# Side-chain replacements in a minibinder against a CD47 immunoglobulin-like domain-containing protein

The site on this target, a CD47 immunoglobulin-like domain-containing protein from Obtectomera, posed a mixed chemical problem. A helical stretch rich in leucine and phenylalanine lay beside loops and strands where hydrophobic side chains mingled with amides, charges and exposed backbone. A binder had to cover the oily surfaces without leaving buried polar groups unpaired.

Target sequence: MVRRGEARRASFTHLCTTLLWLFTCFNELNAVKIVKIVVPEIIQHGVQDAVVLDCDYTYGNNTSGLVVKWFFKNKARPVYQWIVSQKPQDMGILRGRVDLTYRASNDPLKMHRALRIVKPNTDISGDYTCVVSTFMEEDSRTKQMIVFGKLLC

Starting design, a helical minibinder of 85 residues: SADEFAEAMEKISKFVVEYGTHGDLEAILEFLEEVVEQLEEMHRAAAGKGDEEMRARMALKMFQNIRQYYLDMVQQRRRERGEPQ

Here is the predicted structure of the unmutated complex.
């Protein structure tokens, strides 16, 4: 029979109690806030090498847990995720289609906030939502991008 | 006070991040699951009590966000290793 140490349980209870006591003093928190979302409304397949969707924000004194996500069509899983201090990652329909080296800013807390999609095709037409979150709060904005096709006859 | 609260939140946030950097992510997630469960009970018990209910809701949301952050980190590591999401 394997038991977790009683010291570990006591330490967890003490930490939890301490954290809960500190929360009884909550009042005013600075929020992360999206100030600008830039998404091209209409683009044509085959004309541009890439398209950039940008999401600029302000942040308060506490930026712990800062994450930027982009969602396509309000699906539950993002297509782009940047956990600040980690490398950004593309996924879902955009896997392998994002320039993960693009820098929207020299600010380390904003560097990889933008979504640069290479060789956009019609299958990525739809609503894009930028979500910016910290441990404390989050904000989101949605804008539509239409990618229309051209017959190459 | 507002200043004391902001300082406490910063210390808690730094502690969680430092523990996550040096600790086992699964252990952190187990810890956060227990914290969220306790906060859900506290929020439920604070129903209809004005400021107490609001504070419990805010604390619950904060730890749900922290839990989500570590879940996102674990999932990112799995994708980096080529595992299914």
């Amino acid at each position: 029979m394997v038991r977790r140490g009683e010291a570990r349980r006591a330490s967890f209870t003490h930490l939890c109690t301490t954290l809960l006591w500190l929360f009884t003093c909550f009042n005013e928190l600075n929020a992360v806030k999206i100030v600008k979302i830039v998404v091209p409304e209409i683009i044509q397949h085959g004309v541009q090498d890439a398209v950039v969707l940008d999401c600029d924000y302000t942040y308060g004194n506490n930026t712990s847990g800062l994450v930027v996500k982009w969602f396509f069509k309000n699906k539950a899983r993002p297509v782009y995720q940047w956990i600040v201090s980690q490398k950004p990652q593309d996924m879902g329909i955009l896997r392998g289609r994002v320039d993960l080296t693009y820098r929207a800013s020299n600010d380390p807390l904003k560097m990889h906030r933008a979504l640069r999609i290479v060789k956009p095709n019609t299958d990525i037409s739809g609503d894009y939502t930028c979500v910016v979150s910290t441990f404390m709060e989050e904000d989101s904005r949605t804008k539509q991008m239409i990618v229309f096709g051209k017959l190459l006859c | 006070s507002a200043d004391e609260f902001a300082e406490a939140m910063e210390k808690i946030s730094k502690f969680v991040v430092e523990y996550g950097t040096h600790g086992d992510l699964e252990a952190i997630l187990e810890f956060l699951e227990e914290v969220v469960e306790q906060l859900e009970e506290m929020h439920r018990a604070a129903a209809g009590k004005g400021d107490e209910e609001m504070r419990a809701r805010m604390a619950l949301k904060m730890f749900q966000n922290i839990r989500q952050y570590y879940l996102d980190m674990v999932q990112q590591r799995r994708r980096e290793r080529g595992e299914p999401q």

All structures and changes in binding described here were computed, not measured.

## Candidate 1: F5L+E30D+N65A

In the starting binder, F5 lay against target F26, E30 had no lasting contact, and N65 touched target F135 and hydrogen-bonded to its backbone. The combination was predicted to be harmful and was dropped. Binder L5 and A65 kept the same neighbors and D30 stayed free, but alanine could not form the hydrogen bond, a plausible though unisolated cause.

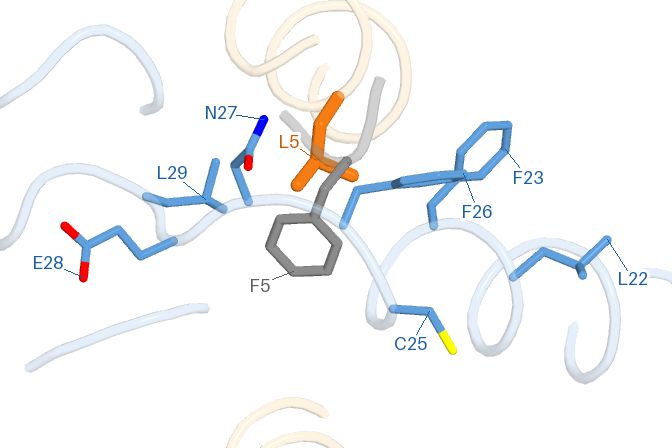
F5L near target L22, F23 and F26, with the old side chain gray, the new one orange and target residues blue. Each close-up shows one of several predicted models, with close polar atoms joined by dashes; a bond that most other predictions lack is treated as absent in the text.

## Candidate 2: Q76L

Binder Q76, in helix 3, hydrogen-bonded to target Q81 and the backbone of target K87. Leucine was predicted to be helpful, and this became the best design so far. L76 nestled against target I83, Q86 and Q89, while binder R77 gained a hydrogen bond to target Q86 and binder R79 traded target M91 for a salt bridge with target D90. Nonpolar burial and these new pairings probably outweighed the lost bonds.

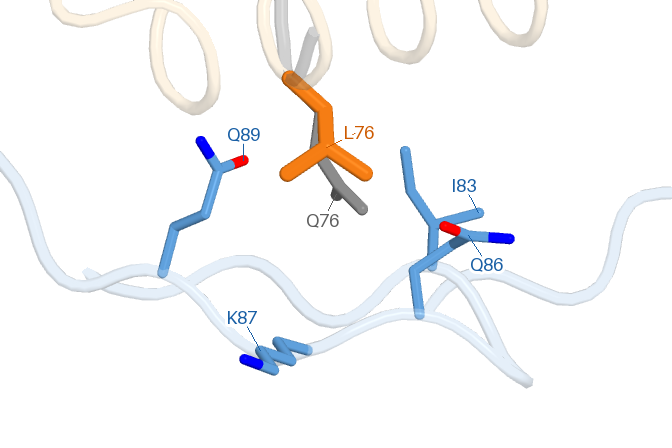
Q76L among target I83, Q86, K87 and Q89, with the old binder overlaid on the new pose.

## Candidate 3: S13Q+M73N

Binder S13, in helix 1, grazed target N62, S64 and F135, and binder M73, in helix 3, rested on target Q86. The pair was predicted to be very harmful. The binder shifted, its N73 hydrogen-bonded to target Q86, and its Q13 found no stable partner. Either extra bulk at 13 or lost nonpolar surface at 73 may have been responsible.

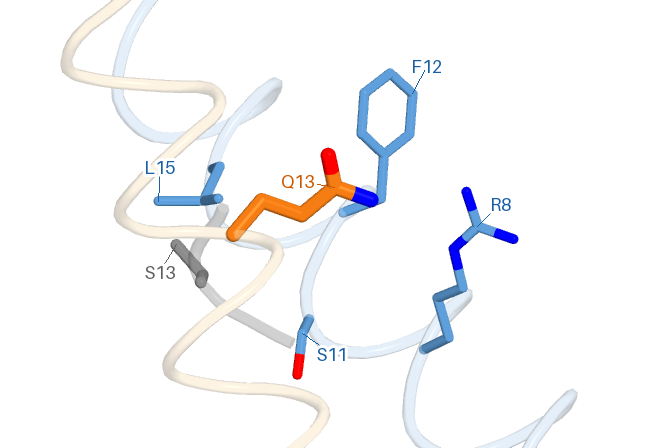
S13Q with target R8, S11, F12 and L15, with the old binder overlaid on the new pose.

## Candidate 4: A2L+F5L

In binder helix 1, A2 made no persistent contact, whereas F5 lay against target L22, F23 and F26. The replacements were predicted to be harmless but offered no gain and were not kept. Neither leucine engaged the target steadily, suggesting that the ring contributed little in this pose.

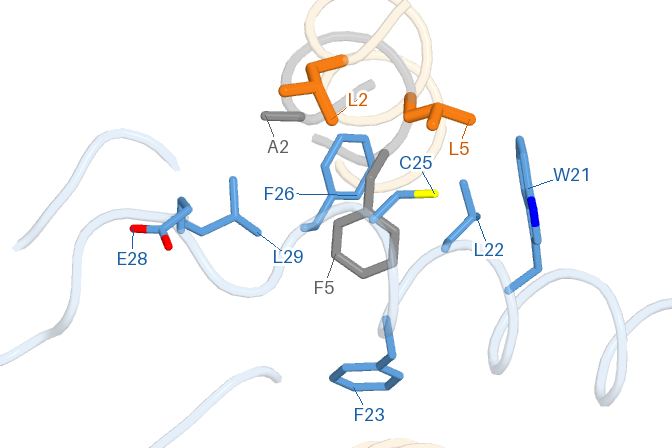
A2L+F5L near target W21, L22, F23 and F26.

## Candidate 5: L76V

Binder L76 sat against target I83, Q86 and Q89. Shortening it to valine was predicted to be harmful, so leucine stayed. V76 only brushed those residues and target Q81, apparently offering neither the reach of leucine nor the hydrogen bonds of glutamine.

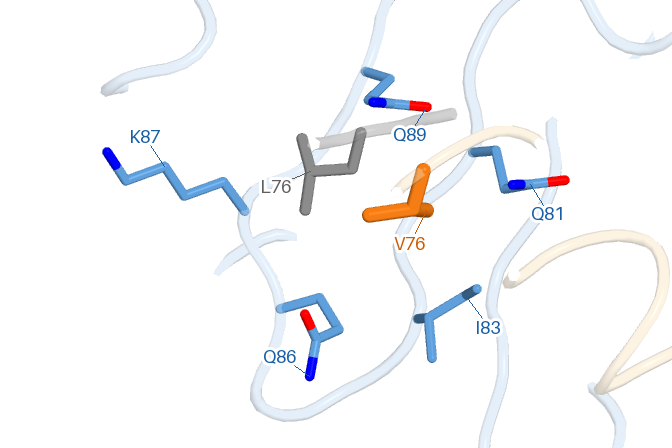
L76V among target Q81, I83, Q86 and Q89.

## Candidate 6: Y69L

The ring of binder Y69, in helix 3, covered target G65, V67, I83 and F135. Leucine here was predicted to be very harmful. The binder could no longer be placed reliably, which suggested that this patch needed a broad aromatic side chain and that hydrophobicity alone was insufficient.

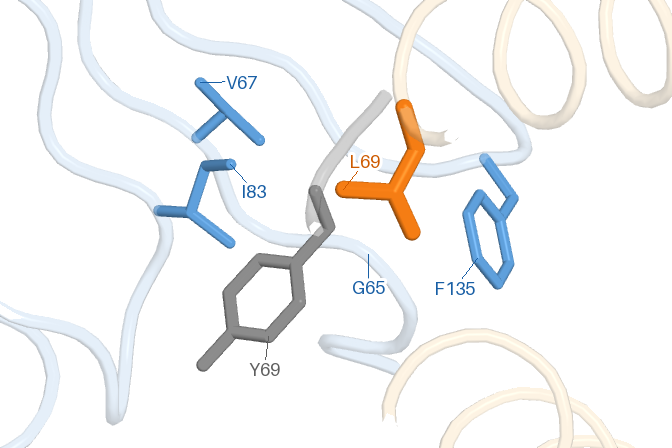
Y69L beside target G65, V67, I83 and F135.

## Candidate 7: F5L+M42Y+Y69K

Binder F5 touched target L22, F23 and F26, binder M42 in helix 2 touched target C16, and binder Y69 covered the patch around target V67. Together the replacements were predicted to be very harmful, and no dependable pose emerged. Putting a charge in place of the tyrosine ring was a likely cause, although the bulkier Y42 could also have contributed.

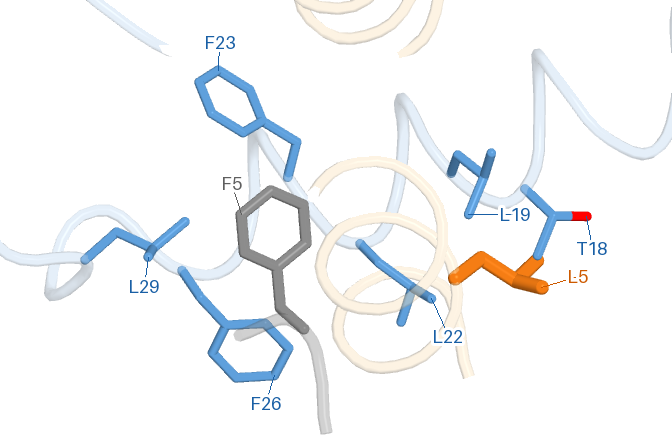
F5L near target L19, L22, F23 and F26, with the variant overlaid on the earlier pose.

## Candidate 8: K11E

Binder K11, in helix 1, had no regular partner on the target. Reversing its charge was predicted to be harmless, and the replacement was not retained. The pose moved, but E11 also remained unengaged, consistent with a position outside the interface.

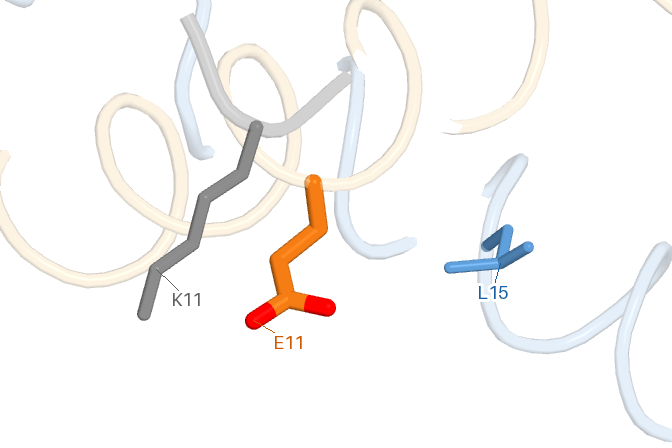
K11E with target L15, with the old binder overlaid on the new pose.

## Candidate 9: F5N

Binder F5 leaned on target L22, F23 and F26. A small polar asparagine was predicted to be harmless, leaving the best design so far unchanged. N5 met target C25, and binder E34, Q38 and M42 gained contacts with target F12, C16 and L20, respectively. These may have offset the loss of binder I12's contact with target L19 and of binder K61's salt bridge to target E138.

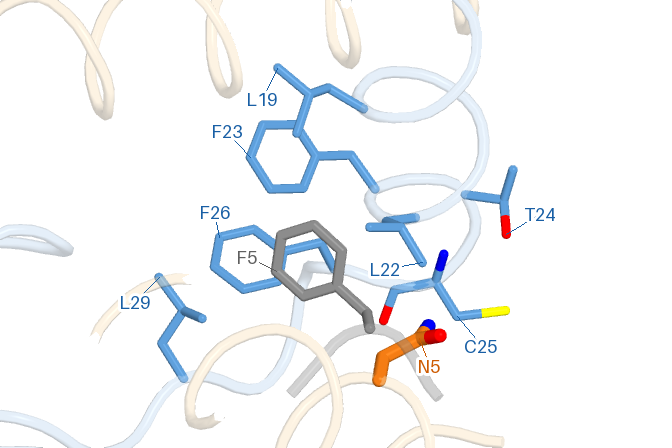
F5N near target L22, F23, C25 and F26.

## Candidate 10: F5L+I66A+M73Q

Binder F5 lay on the target's helical stretch, while binder I66 and M73, in helix 3, touched target F135 and Q86, respectively. This set was predicted to be very harmful and left the binder's placement uncertain. Because F5L had been tolerated in candidate 4, the loss of nonpolar bulk at 66, 73 or both was the likelier explanation.

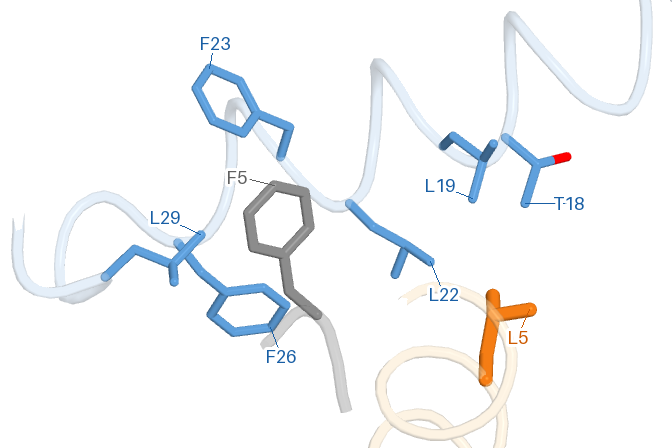
F5L beside target L19, L22, F23 and F26, with the variant overlaid on the earlier pose.

## Candidate 11: M54R+N65R

In binder helix 3, M54 had no lasting contact and N65 rested against target F135. The arginines were predicted to be helpful and joined L76 in the best design so far. In a shifted pose, binder R65 hydrogen-bonded to the backbone of target T134, F135 and M136 and lay along target F135 and E137, whereas binder R54 only skimmed target N27. Binder K61 lost its salt bridge to target E138. Arginine's reach and hydrogen-bond donors probably suited the loop backbone, although neither replacement was tested alone.

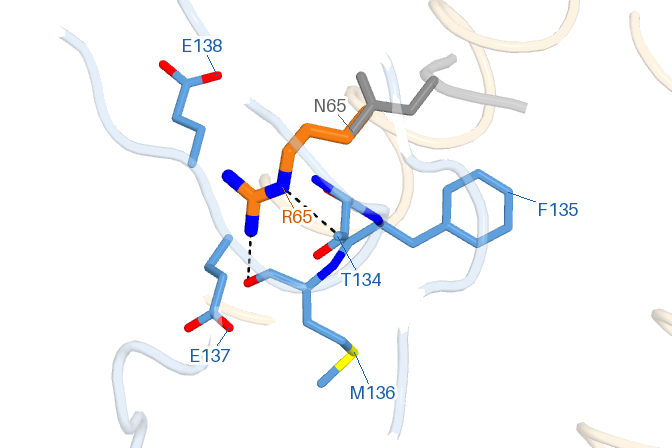
N65R beside target T134, F135, M136, E137 and E138.

## Candidate 12: A56F+M62N+M73L

Along binder helix 3, A56 was unengaged, M62 bridged target F23 and M136, and M73 touched target I83 and Q86. The combination was predicted to be harmful. Binder F56 reached target W21, but binder N62 lost target F23 and binder L73 lost target I83. The long, flexible methionines may have spanned gaps that shorter side chains could not.

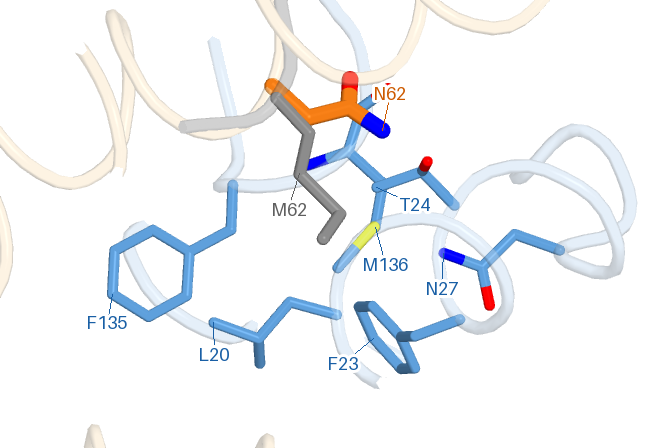
M62N near target F23, F135 and M136.

## Candidate 13: V35T+Q38D

Neither V35 nor Q38, in binder helix 2, contacted the target consistently. Replacing both was predicted to be harmless, and neither was carried forward. The pose shifted, bringing binder T35 just within reach of target T13 and T17, and binder D38 of target T13 and H14. Binder L39 and R55 also met target T17 and W21, respectively, but these contacts seemed to bring no net benefit.

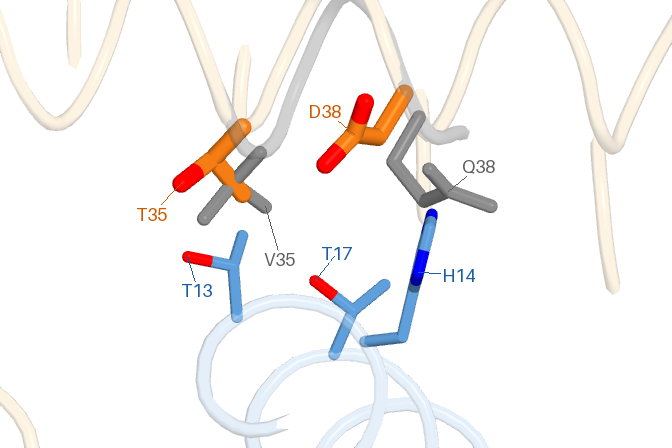
V35T+Q38D near target T13, H14 and T17.

## Candidate 14: D3E+S13V+L76Q

Binder D3 and S13, in helix 1, had no stable contacts at this stage, and binder L76 lay against target Q86 and Q89. The set was predicted to be very helpful and became the best design so far.

The binder moved, and its E3 settled against target N62 with a backbone hydrogen bond. Binder E7 gained a backbone hydrogen bond to target S64, binder E10 also met S64, and binder F5 reached target L19. V13 stayed unengaged. The restored Q76 bonded to the backbone of target K87 and touched target Q89, while binder R77 lost its bond to target Q86. Reseating helix 1 probably explained the gain, but no single replacement could be credited.

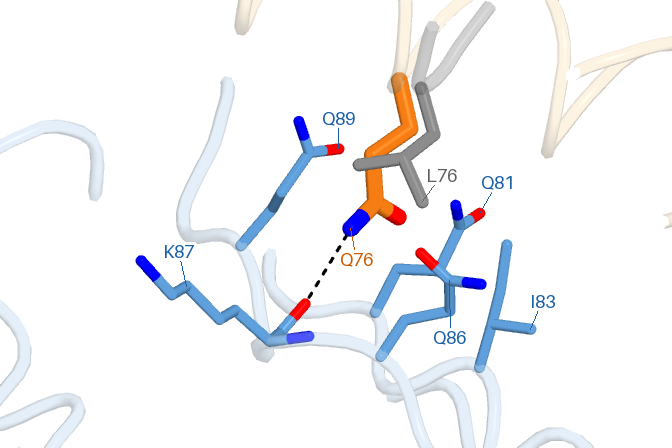
L76Q among target Q81, Q86, K87 and Q89.

## Candidate 15: F5V+E52N

Binder F5 now rested on target L19, while E52, in binder helix 3, had no steady partner. The pair was predicted to be very harmful. Neither new residue held a contact, the pose changed, and binder E3 and E7 lost their bonds to target N62 and S64. The ring, dispensable earlier, may have supported the new seating of helix 1, although an effect of E52N was not excluded.

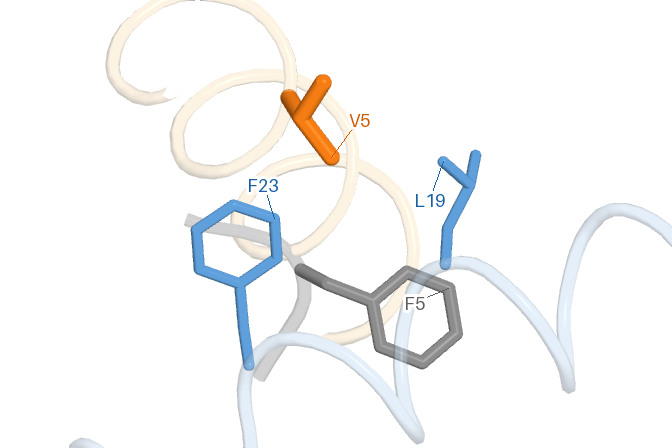
F5V near target L19 and F23, with the old binder overlaid on the new pose.

## Candidate 16: E3K+A59Y

Binder E3 touched and hydrogen-bonded to target N62, and binder A59, in helix 3, sat against target F23. These replacements were predicted to be very harmful. Neither K3 nor Y59 engaged the target in the altered pose, and helix 1 also lost contacts with target L19 and S64. Charge reversal at 3 or crowding at 59 could have displaced the binder.

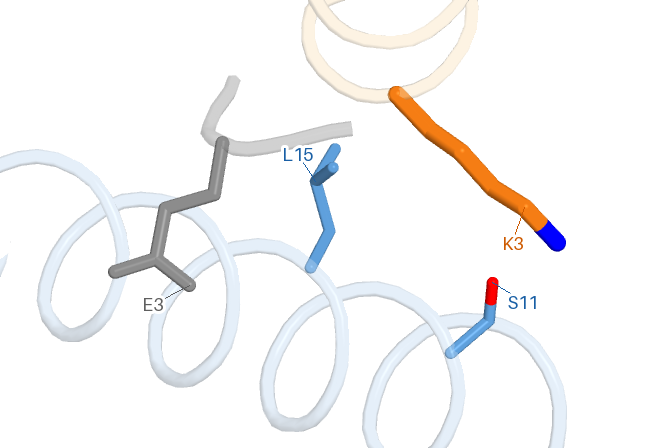
E3K with target S11 and L15, with the old binder overlaid on the new pose.

## Candidate 17: Q38E+Q68E+Q76L

Binder Q38 touched target C16, binder Q68 in helix 3 grazed target K69, and binder Q76 engaged target K87 and Q89. The combination was predicted to be harmless and was not adopted. Binder E38 added a hydrogen bond to target T13, and binder E68 formed a salt bridge with target K69. Binder L76 lay on target Q86 and Q89, and binder R77 again bonded to target Q86. The new pairings may merely have repaid the cost of desolvating the charges and losing the glutamine's bond.

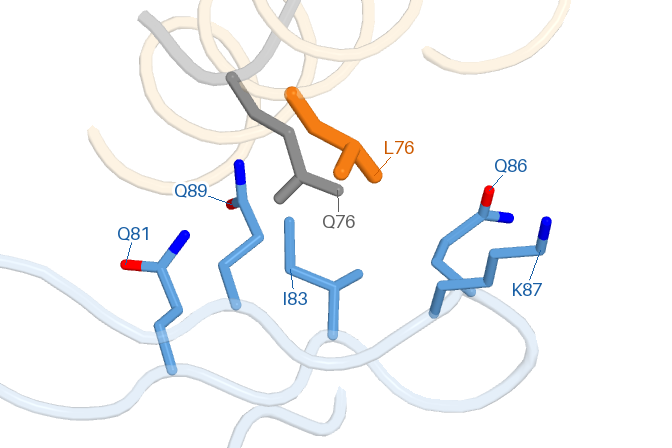
Q76L among target Q81, Q86, K87 and Q89.

## Candidate 18: A56L

Binder A56, in helix 3, made no sustained target contact. Leucine was predicted to be very harmful. L56 was equally unengaged, yet the pose shifted, and binder E3 and F5 left target N62 and L19. Contacts at 56 did not explain the result; added bulk may have acted indirectly.

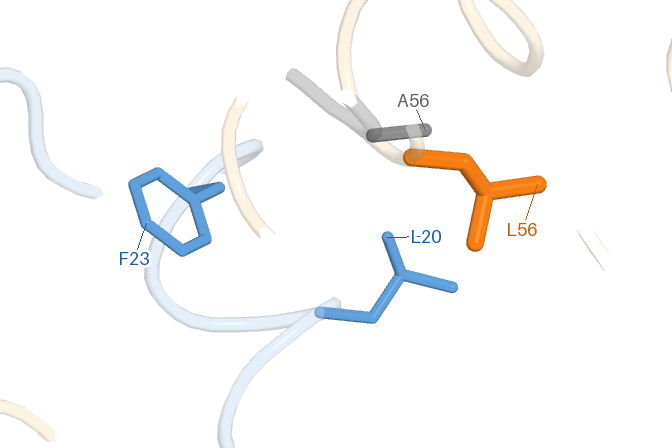
A56L near target L20 and F23.

## The best design and what the target wants

Candidate 14 was the best design overall, with a confidently modelled interface and predicted binding far better than the start. It carried D3E+S13V+M54R+N65R, position 76 having returned to glutamine.

Final sequence: SAEEFAEAMEKIVKFVVEYGTHGDLEAILEFLEEVVEQLEEMHRAAAGKGDEERRARMALKMFQRIRQYYLDMVQQRRRERGEPQ

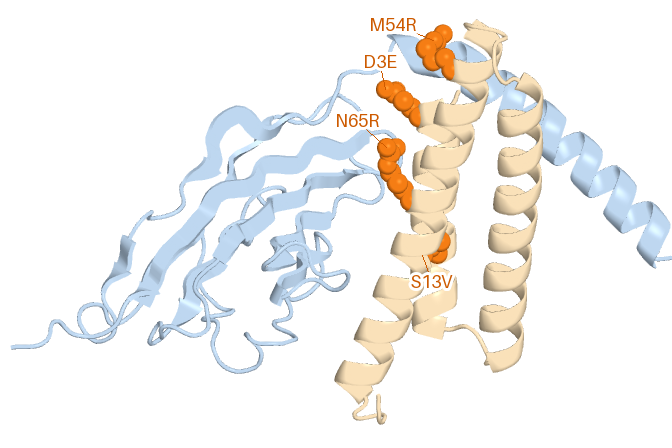
The final complex, with the target pale blue, the binder pale orange and side chains that differ from the start as orange spheres.

The predictions favored an interface centered on binder helix 3, with aromatic Y69 covering target G65, V67, I83 and F135, and a long hydrogen-bond donor, R65, reaching the backbone of target F135 and M136 and the charge of target E138. They also favored keeping nonpolar M62, I66 and M73 on the binder, though the evidence for these and R65 came from combined replacements. Binder position 76 accepted glutamine or leucine, and binder D72 and R79 paired with target K69 and D90.

In helix 1, the favored pose placed binder E3, E7 and E10 along the target loop containing N62 and S64, with binder F5 on target L19. The predictions argued against losing the ring at 69, valine at 76 and leucine at 56, and less directly against bulk at 59, lysine at 3 or shrinking F5 once that pose had formed. Extra polar contacts at the rim brought no predicted gain.